# Nanobody mutations against a Hymenobacter DUF4177 protein

The target was a DUF4177 domain-containing protein from Hymenobacter, possibly just one domain of it: MFKYFTFSLLLLLSTPGYTTPAVAKATAPATATEQYCIVNAVGQADGKAAIKLVVGNRYISGQLMEAAQVNSCSYEVDALNYLATCGWQVISIVPYQFEQGPGTRYILRRVAQ

The starting nanobody, numbered sequentially along its chain, was: QVQLVESGGGLVQAGGSLRLSCAASGYNLSTYNVGWFRQAPGKEREGVAAMTAKKGAALYADSVKGRFTISRDKGKNTVYLQMDSLKPEDTATYYCAARSPGSSRPQPDHWGQGTQVTVSS

Here is the predicted structure of the unmutated complex.
């Protein structure tokens, strides 16, 4: 009566079946190996932006200064280039409507240490 | 050239307050991103508070938010850390640090010598 997902249209776009190995036997502790941050950029006059770096509740020794550097930027490219030198990679770019106006949300990732 | 000198450390009882000062010489500190860092024995140095160049917006580590306040006095070329509701875990050497706007590295490139803060229970 229920339970068959006959959405077979997805088969035209589906990947092959994936293996779901049982919990891999990790020798290391179950700690996060990657970090994420968000950069919000709200457009302003003259092609500048109000730029803020958003980090989680965990701080690494340099993250406050990273945020200070990003937040002092007037151009998104300067903030992103700086974050690249810190090991961050942009993984998603999202157009976003902020309270102050239209802008862009960037999601970045790097390997944690 | 650029020199950062911290002062205001000392011994204080838990629940007490201290104000740290970081006097800069060599050029205008407000054009730098500035921060306070601390290091307890056997621990990694950690950021505590930071202030952006120009606008002077403040950022804080979660562990001190609501208790510590970073500020600056442009006329004195000095950055302050007001530390309220101090806890024994705040015991550390506190460092003032600044990052040049032209630096390509994430770390501060100017550091003070540090000032000791000891919070007794």
């Amino acid at each position: 009566m229920f339970k068959y997902f006959t959405f077979s249209l997805l088969l035209l776009l589906s990947t092959p079946g994936y293996t779901t190995p049982a919990v891999a036997k990790a020798t290391a502790p179950a700690t996060a190996t990657e970090q994420y941050c968000i950069v919000n950029a709200v457009g302003q006059a003259d092609g500048k932006a109000a730029i803020k770096l958003v980090v989680g509740n965990r701080y690494i020794s340099g993250q406050l200064m990273e945020a200070a550097q990003v937040n002092s930027c007037s151009y998104e490219v300067d903030a992103l280039n700086y974050l690249a030198t810190c090991g961050w990679q942009v993984i998603s770019i999202v157009p976003y409507q902020f309270e102050q106006g239209p802008g862009t949300r960037y999601i970045l990732r790097r390997v944690a240490q | 050239q650029v020199q950062l000198v911290e002062s205001g450390g000392g011994l204080v009882q838990a629940g007490g307050s201290l104000r740290l000062s970081c006097a800069a010489s060599g050029y205008n500190l407000s054009t730098y991103n500035v921060g306070w860092f601390r290091q307890a024995p056997g621990k990694e140095r950690e950021g505590v508070a930071a202030m952006t160049a120009k606008k002077g917006a403040a950022l804080y580590a979660d562990s001190v938010k609501g208790r510590f306040t970073i500020s600056r006095d442009k006329g004195k070329n000095t950055v302050y850390l007001q530390m309220d509701s101090l806890k024994p875990e705040d015991t550390a050497t506190y460092y003032c640090a600044a990052r040049s706007p032209g630096s390509s590295r994430p770390q501060p490139d100017h550091w003070g010598q540090g000032t000791q803060v000891t919070v007794s229970s």

All structures and changes in binding were computer predictions, with nothing measured in the lab.

Trial 1. Met51→Leu/Leu59→Gly, both in CDR2, was expected to hurt binding. Met51 had no steady contact, but Leu59 had rested on the target's helical Leu64, Ala67 and Ala68. The variant had no reliable pose. Losing that hydrophobic cover was a plausible cause, though the mutations were not separated.

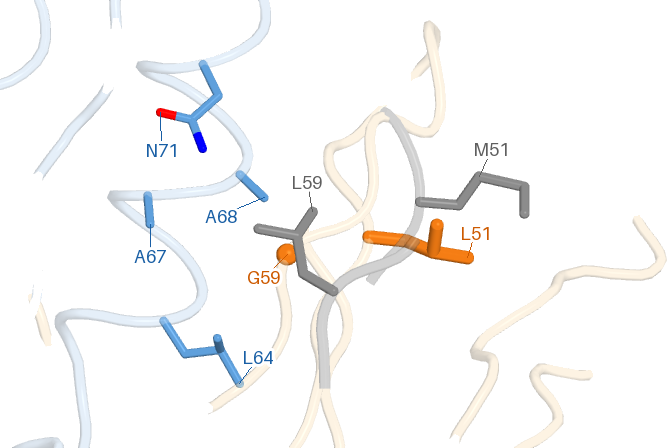
Leu59→Gly/Met51→Leu near target Leu64, Ala67 and Ala68, with old side chains gray, new ones orange and target residues blue. These views use one predicted model apiece and draw its polar contacts as dashes; some don't hold up in repeat predictions, and the text doesn't count them.

Trial 2. Ser104→Arg/Pro106→Leu, in CDR3, was expected to help. The old residues had only grazed target Thr85 and Glu66. Arg104 now lay against target Cys86 and Gly87, while Leu106 met target Ile60 and Ala112 and made a backbone hydrogen bond with Gly62. The binder's Arg99 also gained a salt bridge to target Glu66. Longer side chains apparently extended the interface, and the pair was carried forward.

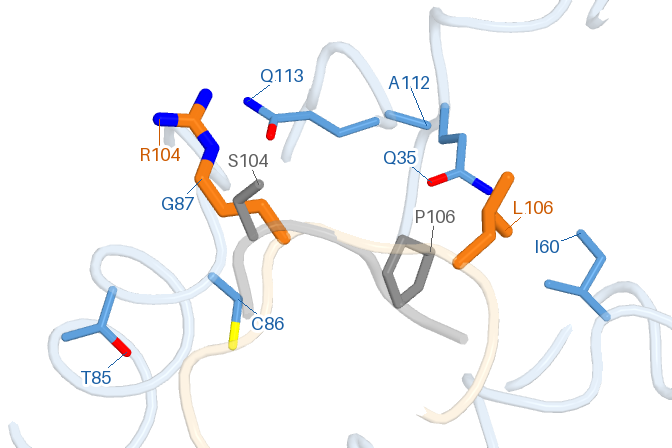
Pro106→Leu/Ser104→Arg near target Ile60, Cys86, Gly87 and Ala112, with the old binder laid onto the new pose.

Trial 3. Val34→Leu/Gly35→Ser/Ser103→Asn was expected to hurt badly. In the parent, the two CDR1 residues had brushed target Met65, and Ser103 in CDR3 had brushed target Glu66, Cys86 and Arg110. Afterwards the binder could not be placed with confidence. Such light contacts did not explain so large a loss.

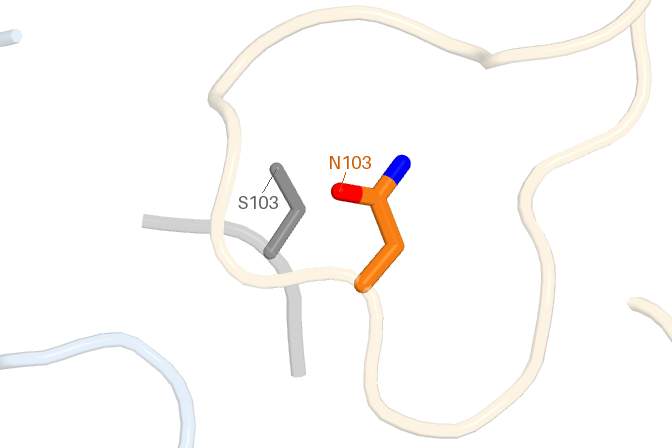
Ser103→Asn, with no target residue close enough to be drawn.

Trial 4. Thr52→Ser/Ala57→Val/Leu106→Pro was expected to help, and became the parent. The pose shifted. In CDR2, Ser52 kept threonine's contact with target Gln69, and Val57 settled against target Ser72, which alanine had hardly reached. The restored Pro106 gave up leucine's contacts for target Gln113. The binder's Arg99 stopped packing against target Met65 and Glu66, but its Ala53 and Lys55 gained hydrogen bonds to target Gln69 and Ser72. A better seating of CDR2 may have been responsible, though no single mutation could be credited.

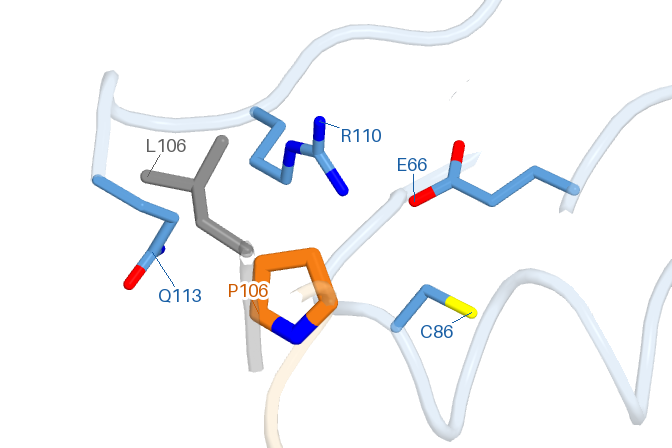
Leu106→Pro near target Cys86, Arg110 and Gln113, with the old binder laid onto the new pose.

Trial 5. Ser52→Tyr, alone, was expected to hurt severely. Serine had fitted against target Gln69, whereas tyrosine left no credible pose. Since threonine had also been accommodated, this CDR2 position probably had room for a small side chain but not an aromatic ring.

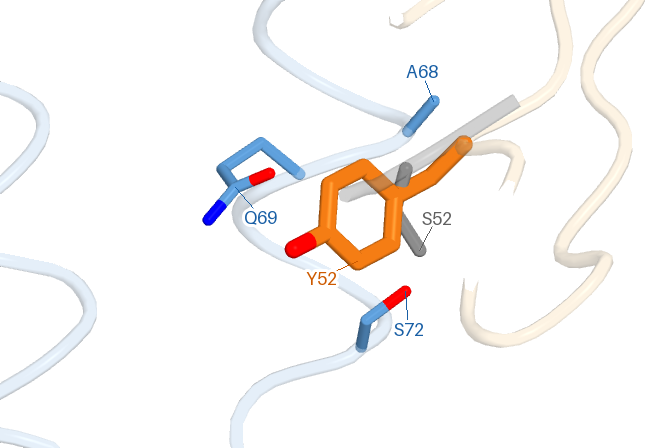
Ser52→Tyr beside target Ala68, Gln69 and Ser72.

Trial 6. With Gly35→Ser/Arg99→Phe, the expected harm was again large. Gly35 had only skirted target Met65, but Arg99 in CDR3 had hydrogen-bonded to both the backbone and side chain of target Thr85. A phenyl ring could not replace those bonds, and no dependable pose emerged. However, Ser35 had now appeared in two such variants, so it might have shared the blame.

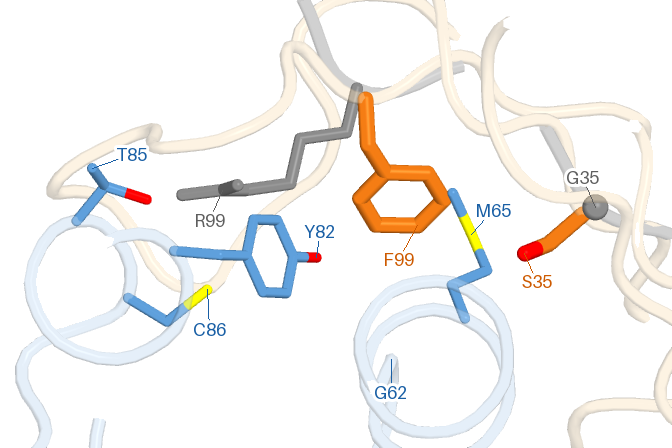
Arg99→Phe/Gly35→Ser near target Met65, Tyr82 and Thr85, with the variant laid onto the earlier design's pose.

Trial 7. Asn33→Gln, a single CDR1 mutation, was expected to help. Asparagine had touched target Met65 and hydrogen-bonded to Tyr82. Glutamine kept that bond, added one to the backbone of target Met65, and packed against Gln69 and Tyr82. One extra methylene seemed to let the amide bridge two helical stretches of the target. Although the binder's Phe37 lost contact with target Gly62, this design became the parent.

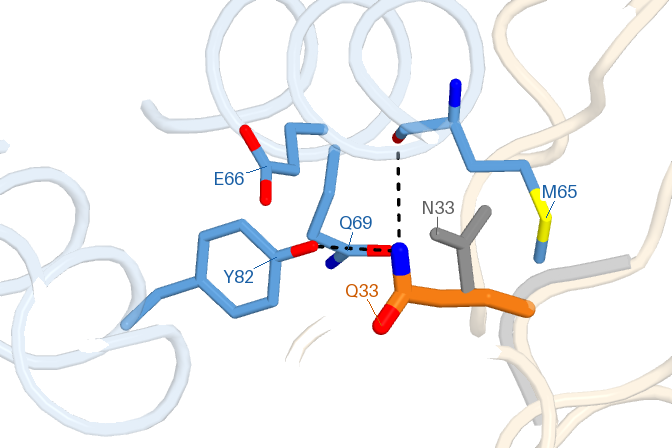
Asn33→Gln among target Met65, Glu66, Gln69 and Tyr82.

Trial 8. Arg104→Ser/Pro106→Gly was expected to hurt. Arginine and serine alike scarcely touched target Thr85. Pro106, however, had by now nestled against target Cys86, Arg110 and Gln113, while glycine only skimmed Glu66, Thr85 and Cys86. The contacts pointed toward the missing proline ring, which would both fill space and stiffen CDR3.

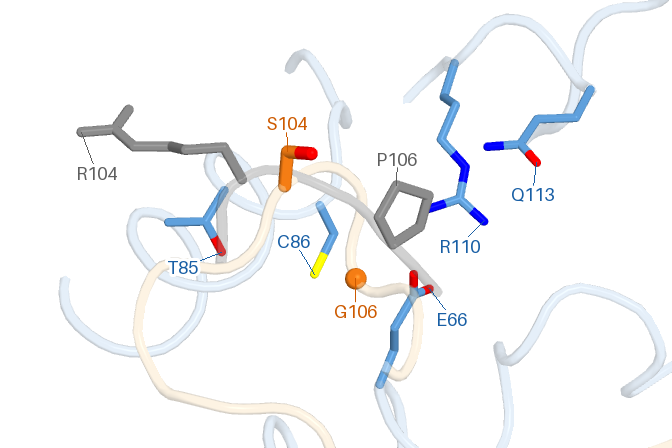
Pro106→Gly/Arg104→Ser near target Thr85, Cys86, Arg110 and Gln113.

Trial 9. Leu59→Ala/Pro106→Val was expected to hurt a great deal. Ala59 touched target Leu64 and Ala68 where leucine had covered Ala67 and Ala68, and Val106 traded proline's partners for target Ser61. The binder's Gln33 lost its bond to the target's Met65 backbone while gaining one to Gln69, and its Lys55 let go of target Ser74. The damage thus appeared to spread beyond the mutated sites.

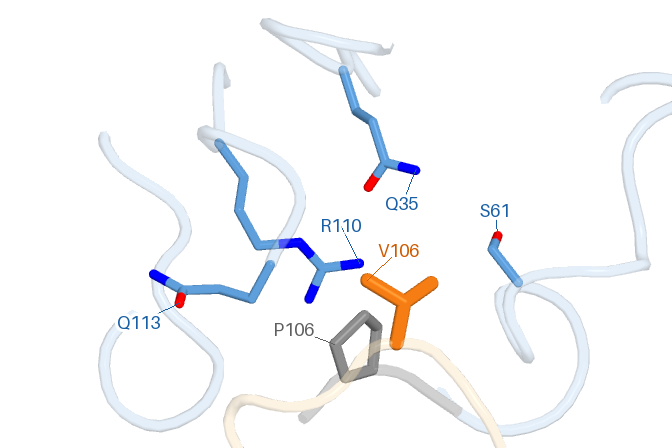
Pro106→Val near target Ser61, Arg110 and Gln113, with the old binder laid onto the new pose.

Trial 10. The CDR3 pair Arg105→Met/Pro106→Phe was expected to hurt. Arg105 had grazed target Thr85, and methionine made no lasting contact. Phe106 met the same target residues as proline: Cys86, Arg110 and Gln113. The contacts therefore explained little; a changed loop shape or the lost charge might have mattered.

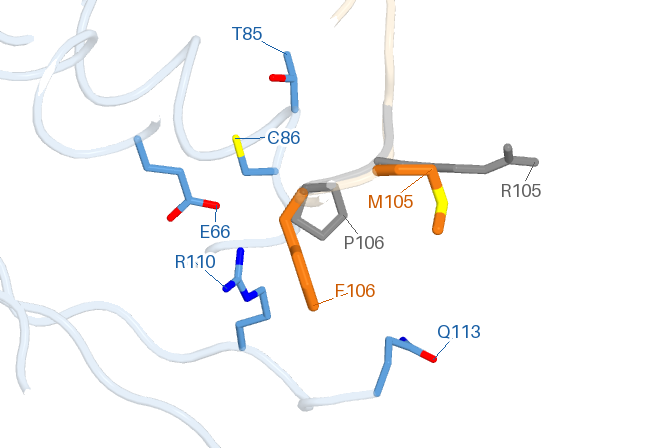
Pro106→Phe/Arg105→Met near target Thr85, Cys86, Arg110 and Gln113.

Trial 11. For Lys55→Ser/Arg99→Thr, the expectation was serious harm. Lys55 in CDR2 had lain along target Ser72, hydrogen-bonding to its backbone and to Ser74, whereas serine hardly reached Ser72. Thr99 lost arginine's bonds to target Thr85 and merely brushed Met65. Both replacements were polar but probably too short, and their separate costs remained unknown.

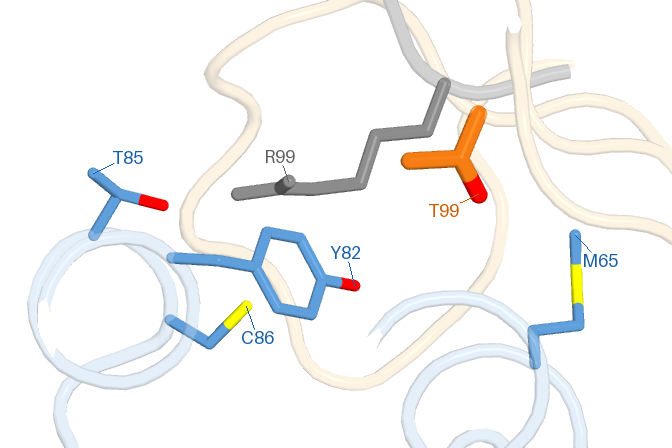
Arg99→Thr near target Met65, Tyr82, Thr85 and Cys86.

Trial 12. Val34→Met was expected to make essentially no difference, so the parent stayed. Both residues made only glancing contact with target Met65. This CDR1 position evidently tolerated a longer hydrophobic side chain, which made Leu34 a less likely culprit in trial 3.

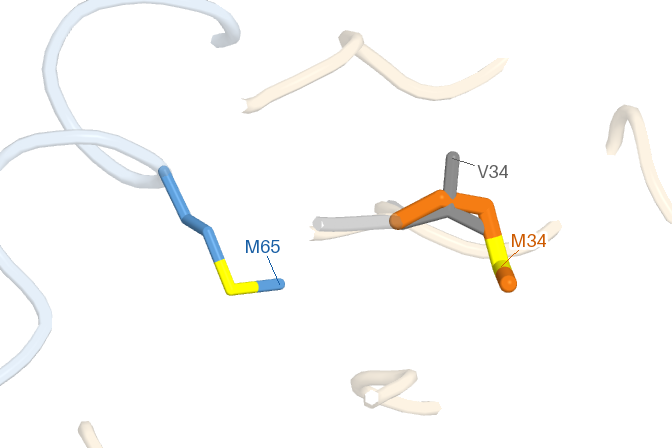
Val34→Met near target Met65.

Trial 13. Ala50→Ser/Leu59→Phe, in CDR2, was expected neither to help nor to hurt, and was not kept. Ser50 retained alanine's contacts with target Leu64 and Met65 and added a hydrogen bond to the Leu64 backbone. Phe59 spread beyond target Ala67 and Ala68 to the target's Val55, Tyr59 and Leu64. The extra contacts brought no predicted gain, perhaps because burying a hydroxyl carried its own cost.

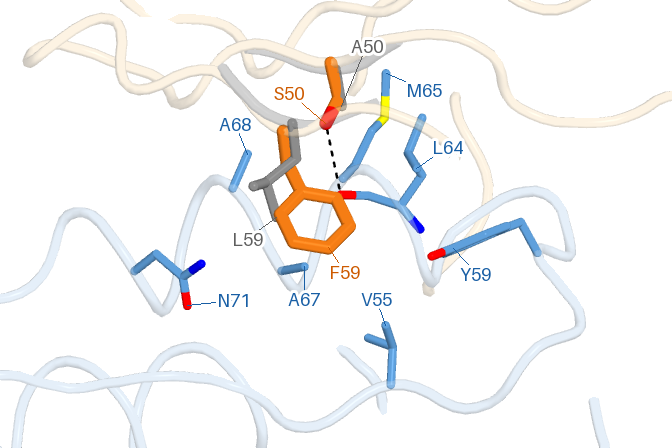
Leu59→Phe/Ala50→Ser against target Tyr59, Leu64, Met65, Ala67 and Ala68.

Trial 14. Ala53→Leu by itself was expected to hurt greatly. This CDR2 residue kept its backbone hydrogen bond to target Gln69, and leucine added side-chain contact there. But the binder's Gln33 no longer packed against target Gln69, and its Arg99 lost a hydrogen bond to target Thr85. The added bulk probably disturbed more valuable interactions than it supplied.

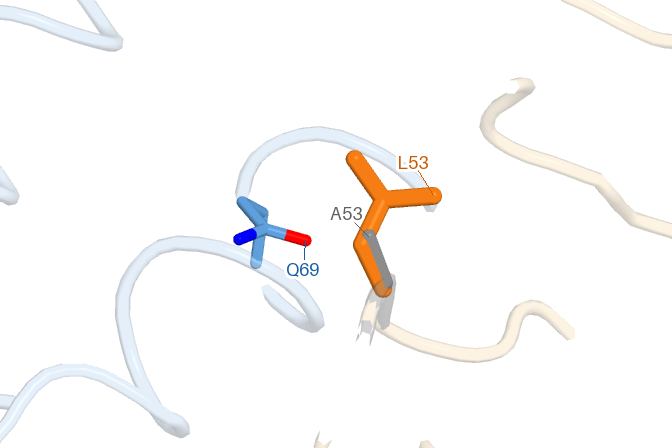
Ala53→Leu beside target Gln69.

Trial 15. Heavy harm was also expected from Ala53→His/Leu59→Trp. Like leucine, His53 kept the backbone bond and pressed against target Gln69. Trp59 still covered target Ala67 and Ala68, and added packing and a hydrogen bond with the target's Tyr59. Given the previous trial, bulk at binder position 53 was the likelier cause, though tryptophan could not be cleared.

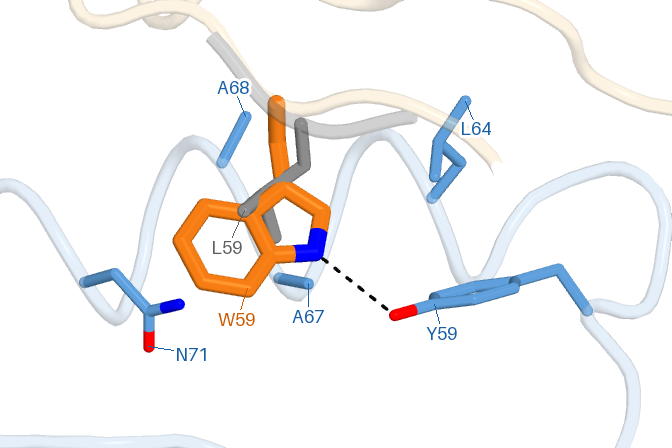
Leu59→Trp near target Tyr59, Leu64, Ala67 and Ala68.

Trial 16. Leu59→Asn/Ser103→Asp/Pro106→Leu was expected to hurt sharply. The pose moved, and polar Asn59 kept only target Ala68 of leucine's partners. Position 103 stayed peripheral, grazing target Cys86 instead of Thr85. Leu106 regained its backbone bond with target Gly62 but lost proline's packing, while the binder's Gln33 and Arg99 lost their bonds to the target's backbone. Leu106 had been part of an improvement in trial 2, so its value seemed to depend on the surrounding residues.

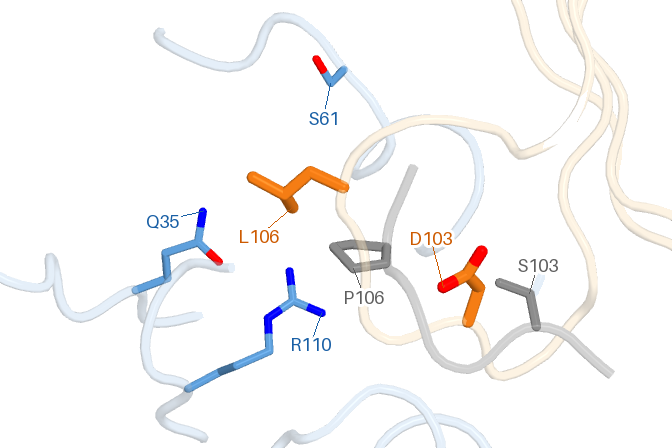
Pro106→Leu/Ser103→Asp near target Gln35, Ser61 and Arg110, with the old binder laid onto the new pose.

Trial 17. Val57→Ser left predicted binding about level, and the parent was retained. Valine had rested on target Ser72, while serine only brushed Ala68 and Ser72. That CDR2 contact was apparently dispensable, suggesting that Val57 had not driven the gain in trial 4.

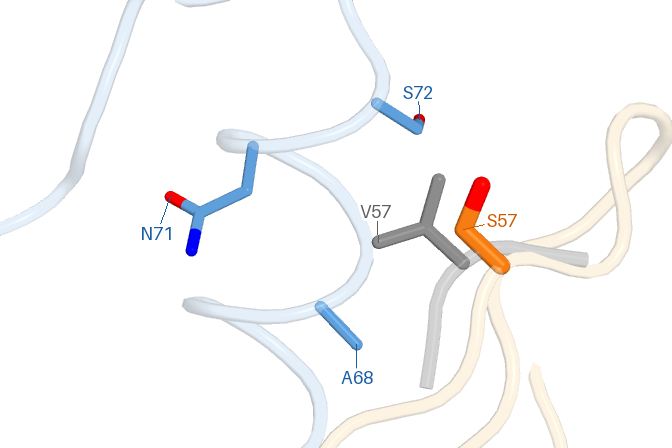
Val57→Ser near target Ala68, Asn71 and Ser72.

Trial 18. Leu59→Pro/Arg105→Phe/Pro106→Val was expected to hurt substantially. Pro59 kept target Ala67 and Ala68 and added Leu64, Phe105 lost arginine's faint touch on target Thr85, and Val106 kept Cys86 but exchanged Arg110 and Gln113 for Glu66. The binder's Gln33 lost target Tyr82, and its Ser52 came away from target Gln69. Adding one proline and removing another may have reshaped both loops.

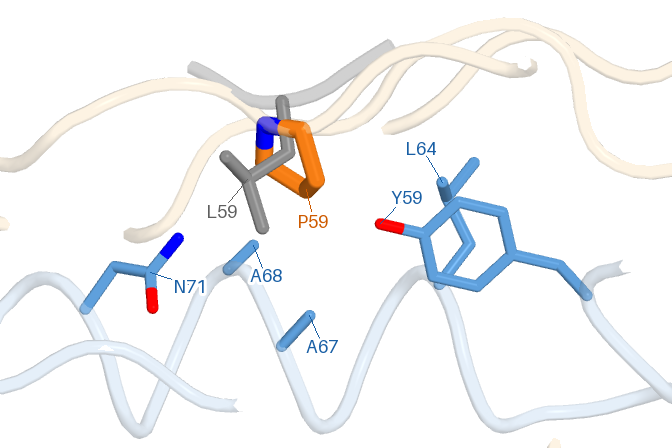
Leu59→Pro near target Leu64, Ala67 and Ala68, with the old binder laid onto the new pose.

The best design was the parent from trial 7, carrying Asn33→Gln/Thr52→Ser/Ala57→Val/Ser104→Arg relative to the start. It was predicted to bind far better than the starting nanobody, with a confidently modelled interface. Its sequence was: QVQLVESGGGLVQAGGSLRLSCAASGYNLSTYQVGWFRQAPGKEREGVAAMSAKKGVALYADSVKGRFTISRDKGKNTVYLQMDSLKPEDTATYYCAARSPGSRRPQPDHWGQGTQVTVSS

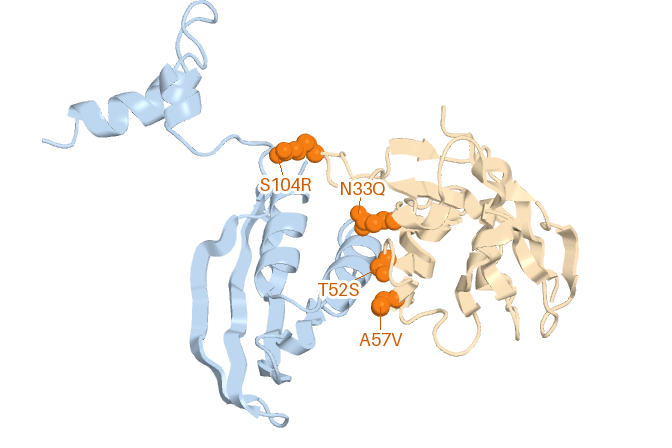
The final complex, with the target pale blue, the binder pale orange and side chains that differ from the start as orange spheres.

The predictions favored hydrophobic cover over the target's Leu64 to Ala68 stretch, supplied by the binder's Phe37, Ala50, Leu59 and Pro108. Around it they favored polar side chains long enough to reach their partners: Gln33 for target Tyr82 and the Met65 backbone, Lys55 for target Ser72 and Ser74, and Arg99 for target Thr85. Of these, only Gln33 was supported by a mutation made alone. Beside target Gln69, binder positions 52 and 53 did best when small, and in the final pose proline was preferred at 106, against target Cys86, Arg110 and Gln113. Binder positions 34 and 57 allowed some variation.

The clearest thing to avoid was bulk at binder position 52 or 53. On evidence from combined mutations, the predictions also disfavored serine at 35, shortening Lys55, replacing Arg99, and small or polar residues at 59. Extra contacts were not enough in themselves, and designs fared poorly when the hydrogen bonds of Gln33 or Arg99 were disrupted.